Scientist: The target is an N-acetyltransferase from Megasphaera, with this sequence: MNLQYSPNKIWIENEEGKTVGEVDFFQDEQGDYDIVHTEVDDSMRGQGAAGRLVQAAADYIRSTGHQTKASCSYASRWFMRHKDYSDVYLP

The starting binder is a 125-residue nanobody: EVQLVESGGGLVEAGGSLRLSCVASGLIVDGFSVAWFRQVPGQEREFVSHIRGSDGSTYYADSVKGRFTISRDNAKNAMYLQMNELKPDDTAVYYCAAGGNISYEDVSPRRFLFWGQGTQVTVSS

Predicted starting complex, target first:
Amino acid sequence: MNLQYSPNKIWIENEEGKTVGEVDFFQDEQGDYDIVHTEVDDSMRGQGAAGRLVQAAADYIRSTGHQTKASCSYASRWFMRHKDYSDVYLP
Amino acid sequence: EVQLVESGGGLVEAGGSLRLSCVASGLIVDGFSVAWFRQVPGQEREFVSHIRGSDGSTYYADSVKGRFTISRDNAKNAMYLQMNELKPDDTAVYYCAAGGNISYEDVSPRRFLFWGQGTQVTVSS
């Protein structure tokens, strides 16, 4: 499972180079983020891929010194389950 | 996954020049803040130069300003450091790094999530 990074998306490619999961986030004028979309192919079920994607986004955002809200419902629930990321999350 | 691979280091006489390259995979450098740091054994990593991801502005440590030039080639997913008028004090391991959008004033290593393995630059007197 290879994570790929761009400024507004983190995604997973399978061994054939096909995208099988992604998390999308955008930066506002103040530099803070909004995680707006999380999607994982059925082929990735049971591997915790969505959680790994959101965690990678949260770690990346933390490194920038900014915070994020979570318009994506999966990401919102993820932050509620992961209180050790309360420094990053803007409820 | 993410790899930043430096090249171009080596041994050079004082007053000489070197060009360092850093090629990224697993990360699209366009829009990321990209930087060069250097480290002498037993010391902290020292900021050298930075391209800000948001606007492409370049910044340099006072010790290298006027001698070093940072650049980026988005088509090759690469960044470069042209080092001119090299001095023995420039001897160090040089690291490329990438991170999110940071301010010019906050150039600490903690702001950069991704790091290369380093390339040695040795400047002889």

How does it sit?

Colleague: Every structure and binding effect here is computed, and none is measured. Numbering runs sequentially along each chain rather than following an antibody scheme.

In the binder's CDR1 loop, Gly26 and Ile28 form backbone-to-backbone hydrogen bonds with Tyr5, on a target strand, while Phe32 lies against target Tyr5, Ser6, Pro7 and Tyr60. Framework Val2 and CDR3 Phe114 also touch Tyr5, and CDR3 Leu113 rests on Tyr60, in a target helix.

Scientist: Binder Gly26 holds target Tyr5 through its backbone. Any binding benefit from p.Gly26Thr?

Colleague: None. It's a large predicted liability, and no reliable pose emerges. Threonine branches close to the backbone, so it may resist a loop shape that glycine adopts easily. The starting design remains the parent, the one the next variant is built on.

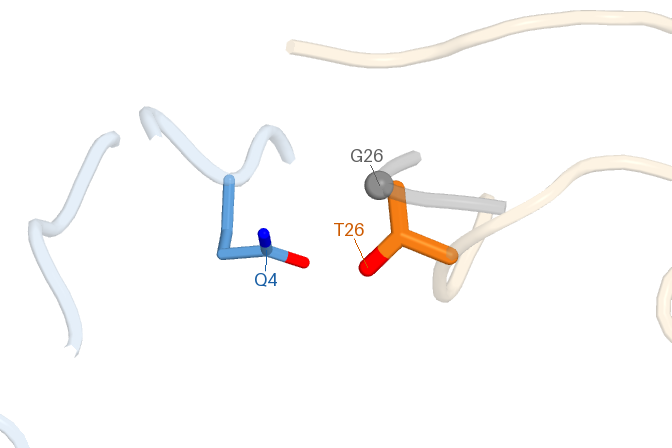
The p.Gly26Thr variant laid onto the parent's pose near target Gln4, with the old residue gray, the new one orange and the target's residues blue. The close-ups each come from a single predicted structure, whose polar contacts are dashed; some don't hold up in repeat predictions, and the text doesn't count them.

Scientist: At that same glycine, would p.Gly26Asn be preferred over the parent for engaging the target?

Colleague: Yes, it's predicted to bind better, and it becomes the parent. Asn26 keeps the backbone bond and also leans on target Gln4, while binder Ile28 gains contact with target Trp11. Asparagine tolerates unusual backbone angles better than threonine, so it may preserve the loop while adding a polar contact.

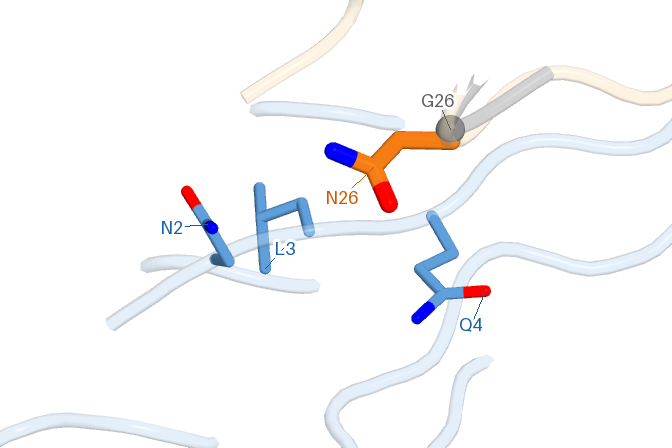
The p.Gly26Asn mutation beside target Asn2, Leu3 and Gln4.

Scientist: In CDR1, Asp30 only grazes target Pro7, while Phe32 spans target Tyr5, Ser6, Pro7 and Tyr60. Is p.Asp30Asn/p.Phe32Val worth synthesizing for tighter binding?

Colleague: Likely so. Predicted binding improves, and both mutations carry forward. Asn30 still grazes Pro7, Val32 touches only Pro7, and Ile28 loses Trp11. In CDR3, however, Asn101 gains packing and a backbone hydrogen bond with target Gln27, and Ser103 gains a backbone bond with target His66. Removing the bulky ring may let CDR3 settle closer, but neither mutation can be credited alone.

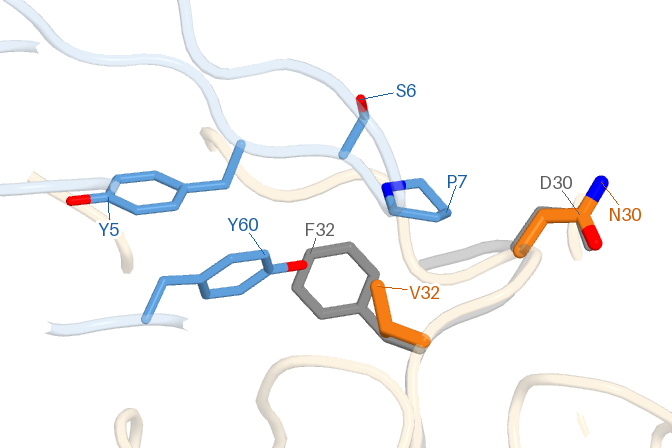
The p.Asp30Asn/p.Phe32Val mutations with target Tyr5, Ser6, Pro7 and Tyr60.

Scientist: Gly100 in CDR3 skims target Tyr33, Tyr60 and Thr64. I was wondering whether p.Gly100Ser makes this a weaker binder.

Colleague: Yes, a far weaker one in the prediction, with no dependable placement on the target. There may be no room for even a small side chain, or the loop may need glycine's flexibility. Gly100 stays.

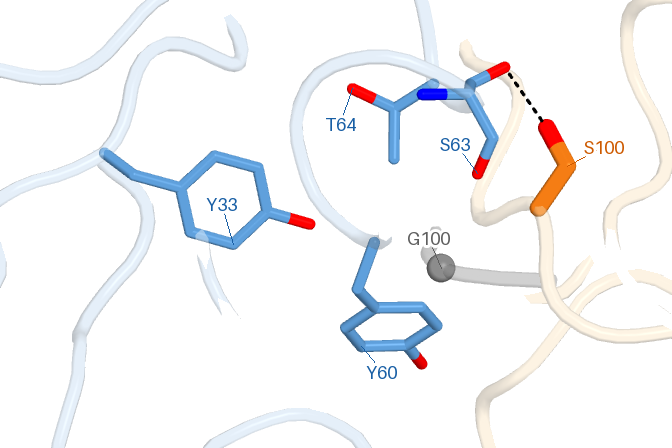
The p.Gly100Ser mutation among target Tyr33, Tyr60, Ser63 and Thr64.

Scientist: Binder Asn101 sits against target Gln27, with both backbone and side-chain hydrogen bonds. Frankly, is p.Asn101Leu bad news for binding?

Colleague: Yes, predicted binding suffers badly, so the parent stands. The pose is too uncertain to describe. Leucine is close to asparagine in size but lacks its amide, and probably suits this polar neighbor poorly.

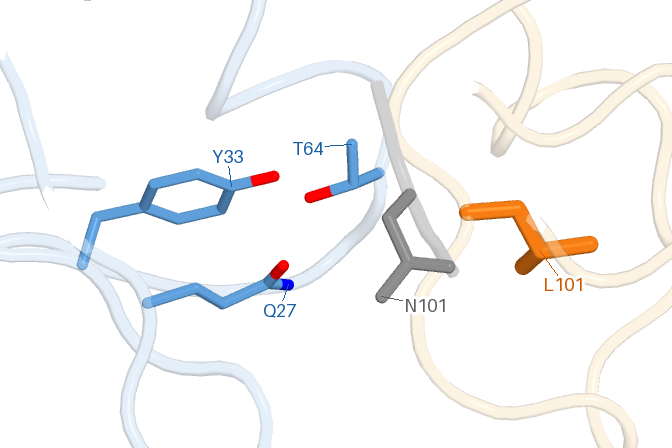
The p.Asn101Leu variant overlaid on the parent's pose, with target Gln27, Tyr33 and Thr64.

Scientist: Ser103 in CDR3 has that backbone bond with target His66. Is p.Ser103Val a gain-of-affinity substitution?

Colleague: Yes, modelled affinity improves, making this the new parent. Val103 keeps the bond and nestles against Gly31 and His66, both in target loops. A backbone bond doesn't require serine's hydroxyl, so valine plausibly adds nonpolar contact at little cost.

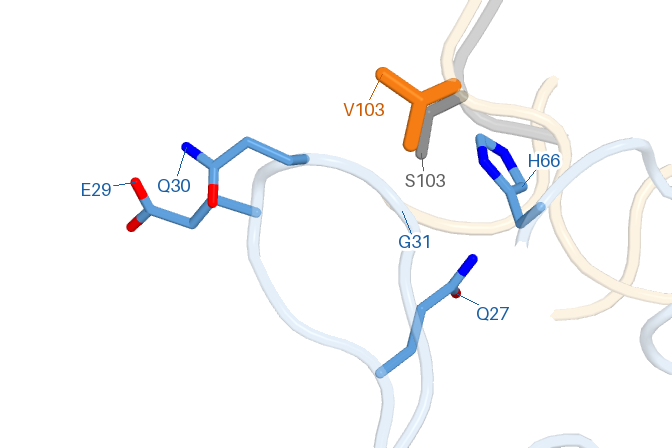
The p.Ser103Val mutation with target Gln27, Glu29, Gln30, Gly31 and His66.

Scientist: Phe114 in CDR3 now touches both target Tyr5 and Tyr60. Does binding get any benefit from p.Phe114Glu?

Colleague: None. It's computed to be a severe liability, without a trustworthy pose. Glutamate removes an aromatic surface and would put a charge against two tyrosine rings, where shedding its water is probably costly. Phe114 is retained.

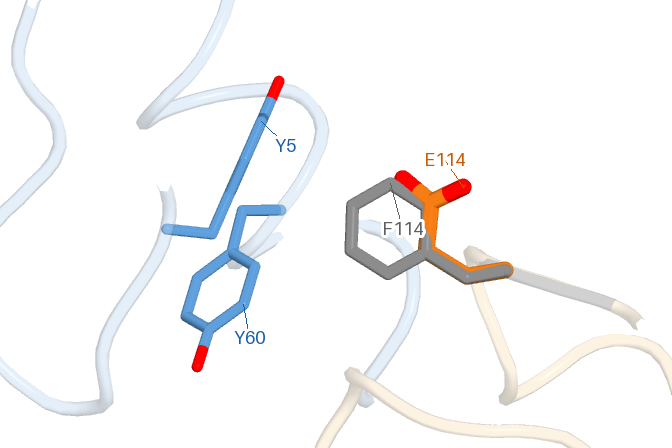
The p.Phe114Glu variant placed on the parent's pose beside target Tyr5 and Tyr60.

Scientist: Ile102 in CDR3 rests on target Thr64, at the end of a helix. Would p.Ile102Leu be preferred over the parent?

Colleague: No, the parent is predicted to bind far better and is kept. Leu102 still touches Thr64, but target His66 loses its backbone bond with binder Val103 and its packing with binder Tyr104. Moving the side chain's branch point seems to displace the neighboring stretch of loop.

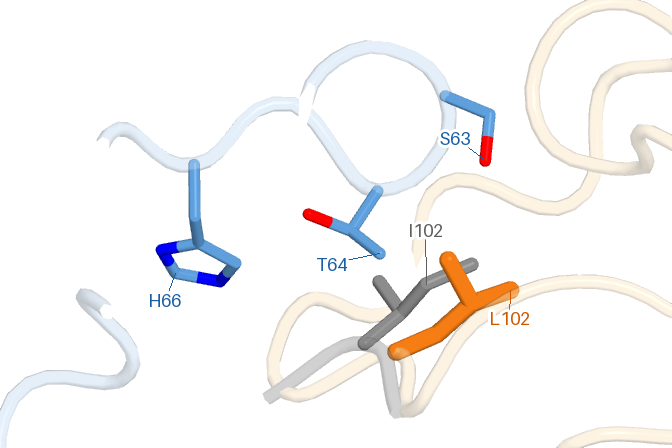
The p.Ile102Leu mutation near target Ser63, Thr64 and His66.

Scientist: Back to binder Asn101, still hydrogen-bonded to target Gln27. Is p.Asn101Ile worth making if I want tighter binding?

Colleague: No, it's expected to bind much worse, and no convincing complex appears. Like leucine, isoleucine puts hydrocarbon where the amide was, which suggests the trouble goes beyond one particular shape. The parent is unchanged.

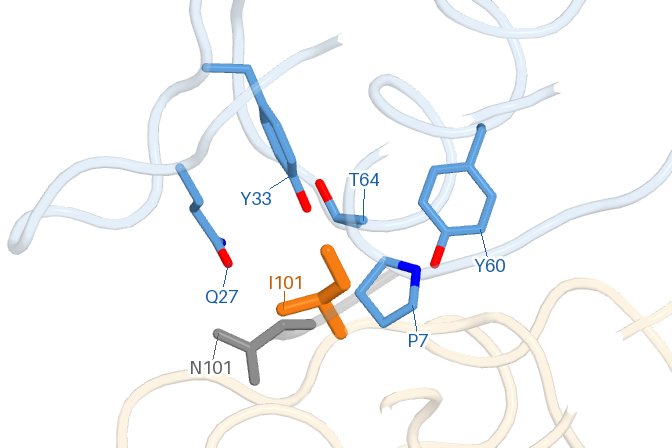
The p.Asn101Ile mutation with target Pro7, Gln27, Tyr33, Tyr60 and Thr64.

Scientist: Binder Ile102 is still against target Thr64. Could you tell me whether p.Ile102Ser weakens binding?

Colleague: It's predicted to strengthen it, in fact, and this becomes the parent. Ser102 stays against Thr64 and hydrogen-bonds to its backbone and to target His66. Binder Ile28 regains target Trp11, although Asn101 loses its side-chain bond to target Gln27 and Val103 loses target Gly31. Helix ends often expose unpaired backbone groups, which may explain why a small hydroxyl does better than isoleucine or leucine.

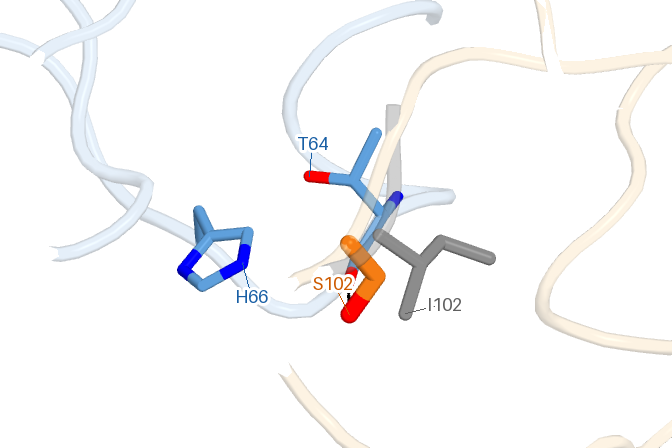
The p.Ile102Ser mutation beside target Thr64 and His66.

Scientist: That leaves binder Asn101 with only its backbone bond to target Gln27. Straight answer: is p.Asn101Met bad news?

Colleague: Yes, computed binding drops sharply, and Asn101 stays. Yet Met101 keeps that bond, adds a backbone bond with target Tyr33, and touches target Pro7 and Gln27. Binder Val103 even recovers target Gly31. These contacts don't explain the loss, though it matches the other nonpolar replacements here.

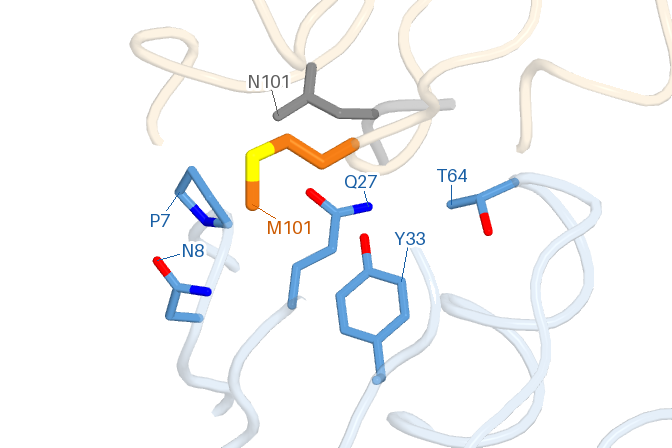
The p.Asn101Met mutation among target Pro7, Asn8, Gln27, Tyr33 and Thr64.

Scientist: Binder Ile28 pairs with the backbone of target Tyr5 and touches Ser6 and Trp11, while binder Phe114 contacts Tyr5 and Tyr60. Does p.Ile28Lys/p.Phe114Tyr gain affinity?

Colleague: No, it greatly reduces predicted affinity and leaves the pose unresolved, so neither mutation is kept. Lysine brings a charge, and tyrosine a hydroxyl, to places where nonpolar side chains met aromatic rings. Either or both could be responsible.

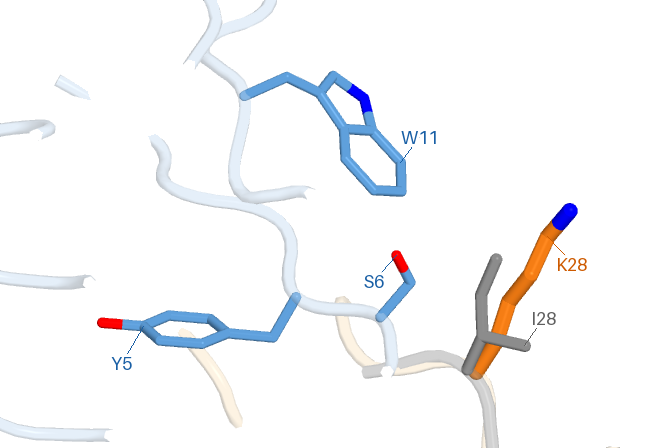
The p.Ile28Lys mutation laid onto the parent's pose near target Tyr5, Ser6 and Trp11.

Scientist: Asn26 in CDR1 now touches and hydrogen-bonds to target Gln4, besides its backbone bond with Tyr5. Any benefit from p.Asn26Ser?

Colleague: None. It's a major predicted setback with no credible pose, so Asn26 remains. Serine may be too short to replace the amide at Gln4 and, like threonine, may suit the loop's geometry less well. Polarity alone seems insufficient.

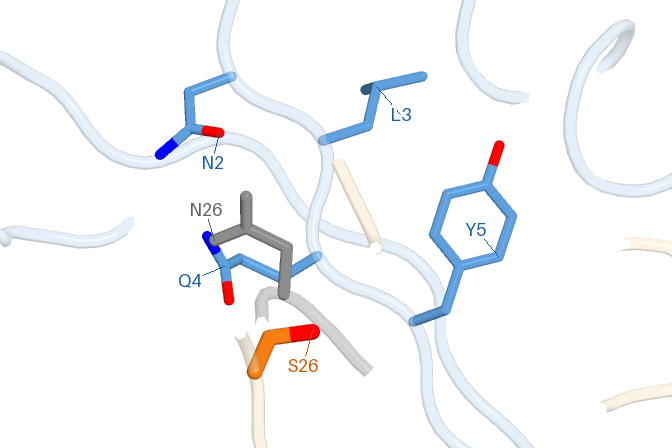
The p.Asn26Ser variant superimposed on the parent's pose, with target Asn2, Leu3, Gln4 and Tyr5.

Scientist: With Ser102 and Val103 now beside it, binder Asn101 holds target Gln27 by just the backbone bond. Would p.Asn101Leu be preferred over this parent?

Colleague: No, the parent again binds far better in the prediction and stays, while the variant can't be placed reliably. The preference for asparagine apparently outlasts its side-chain bond, perhaps because a compact polar group supports the loop's shape.

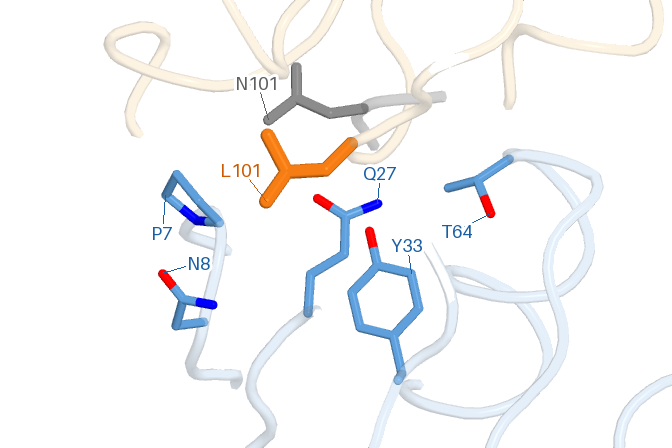
The p.Asn101Leu mutation with target Pro7, Asn8, Gln27, Tyr33 and Thr64.

Scientist: In CDR3, Tyr104 lies against target Gly65 and His66, and Leu113 against target Tyr60. Is p.Tyr104Trp/p.Leu113Phe worth synthesizing?

Colleague: No, it's expected to bind much worse, with no clear docking arrangement, and both mutations are dropped. Each enlarges a side chain already in contact, so crowding is plausible, but their effects can't be separated.

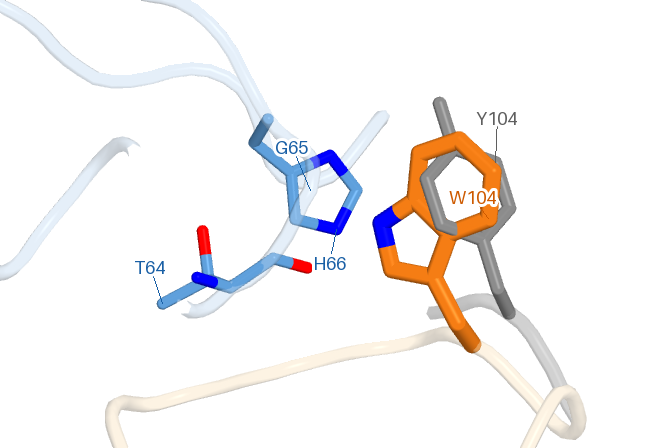
The p.Tyr104Trp mutation near target Thr64, Gly65 and His66.

Scientist: The binder's own Gly31, in CDR1, just brushes target Pro7. I wonder whether p.Gly31Leu makes a weaker binder.

Colleague: Yes, much weaker as modelled, and its position on the target is uncertain. Leucine may crowd Pro7 or restrict a bend that needs glycine, so light contact needn't mean spare room. The parent stands.

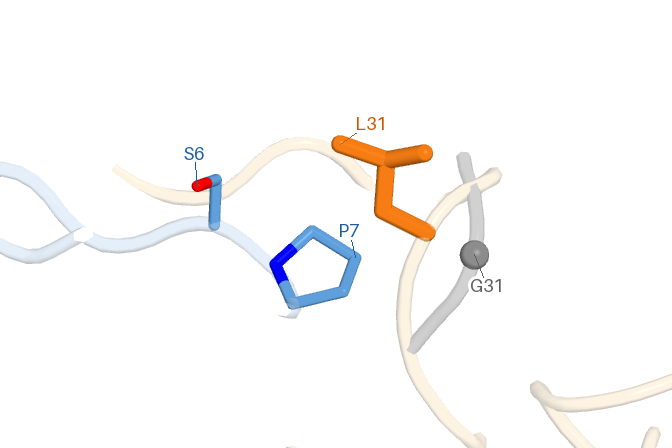
The p.Gly31Leu variant set onto the parent's pose beside target Ser6 and Pro7.

Scientist: Which design comes out best overall?

Colleague: The one carrying p.Gly26Asn/p.Asp30Asn/p.Phe32Val/p.Ile102Ser/p.Ser103Val. It's predicted to bind far better than the start, and its interface is modelled with confidence. Its sequence is: EVQLVESGGGLVEAGGSLRLSCVASNLIVNGVSVAWFRQVPGQEREFVSHIRGSDGSTYYADSVKGRFTISRDNAKNAMYLQMNELKPDDTAVYYCAAGGNSVYEDVSPRRFLFWGQGTQVTVSS

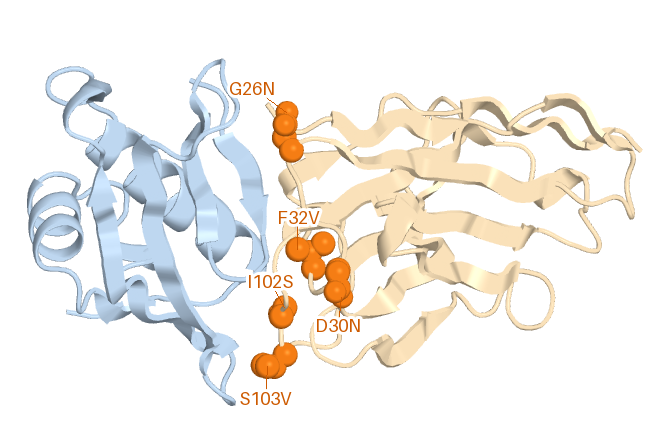
The whole final complex, with the target pale blue, the binder pale orange and the side chains that differ from the start as orange spheres.

Scientist: So what does this target want from a binder?

Colleague: The predictions favor a hold on three patches. Along the target's first strand, binder Asn26 and Ile28 bond to the backbone of Tyr5, with an amide at 26 for target Gln4 and a hydrophobic side chain at 28 for Ser6 and Trp11. Compact Val32 meets target Pro7, though its support comes only in combination with Asn30.

At the target's tyrosines, they favor nonpolar cover: binder Val2, Leu27 and Phe114 on Tyr5, and Leu113 and Phe114 on Tyr60.

Around target Gln27 and Thr64 to His66, they favor a closely fitted CDR3, with asparagine at 101, a small hydrogen-bonding serine at 102, a compact nonpolar valine at 103 and tyrosine at 104. Binder Arg111 also rests on Thr64.

They argue against serine or threonine at binder position 26, leucine at 31 or 102, serine at 100, hydrophobic replacements at 101 and a negative charge at 114. Lys28 with Tyr114, and Trp104 with Phe113, are disfavored as pairs. Here, neither a conservative swap nor additional contacts guarantees better predicted binding.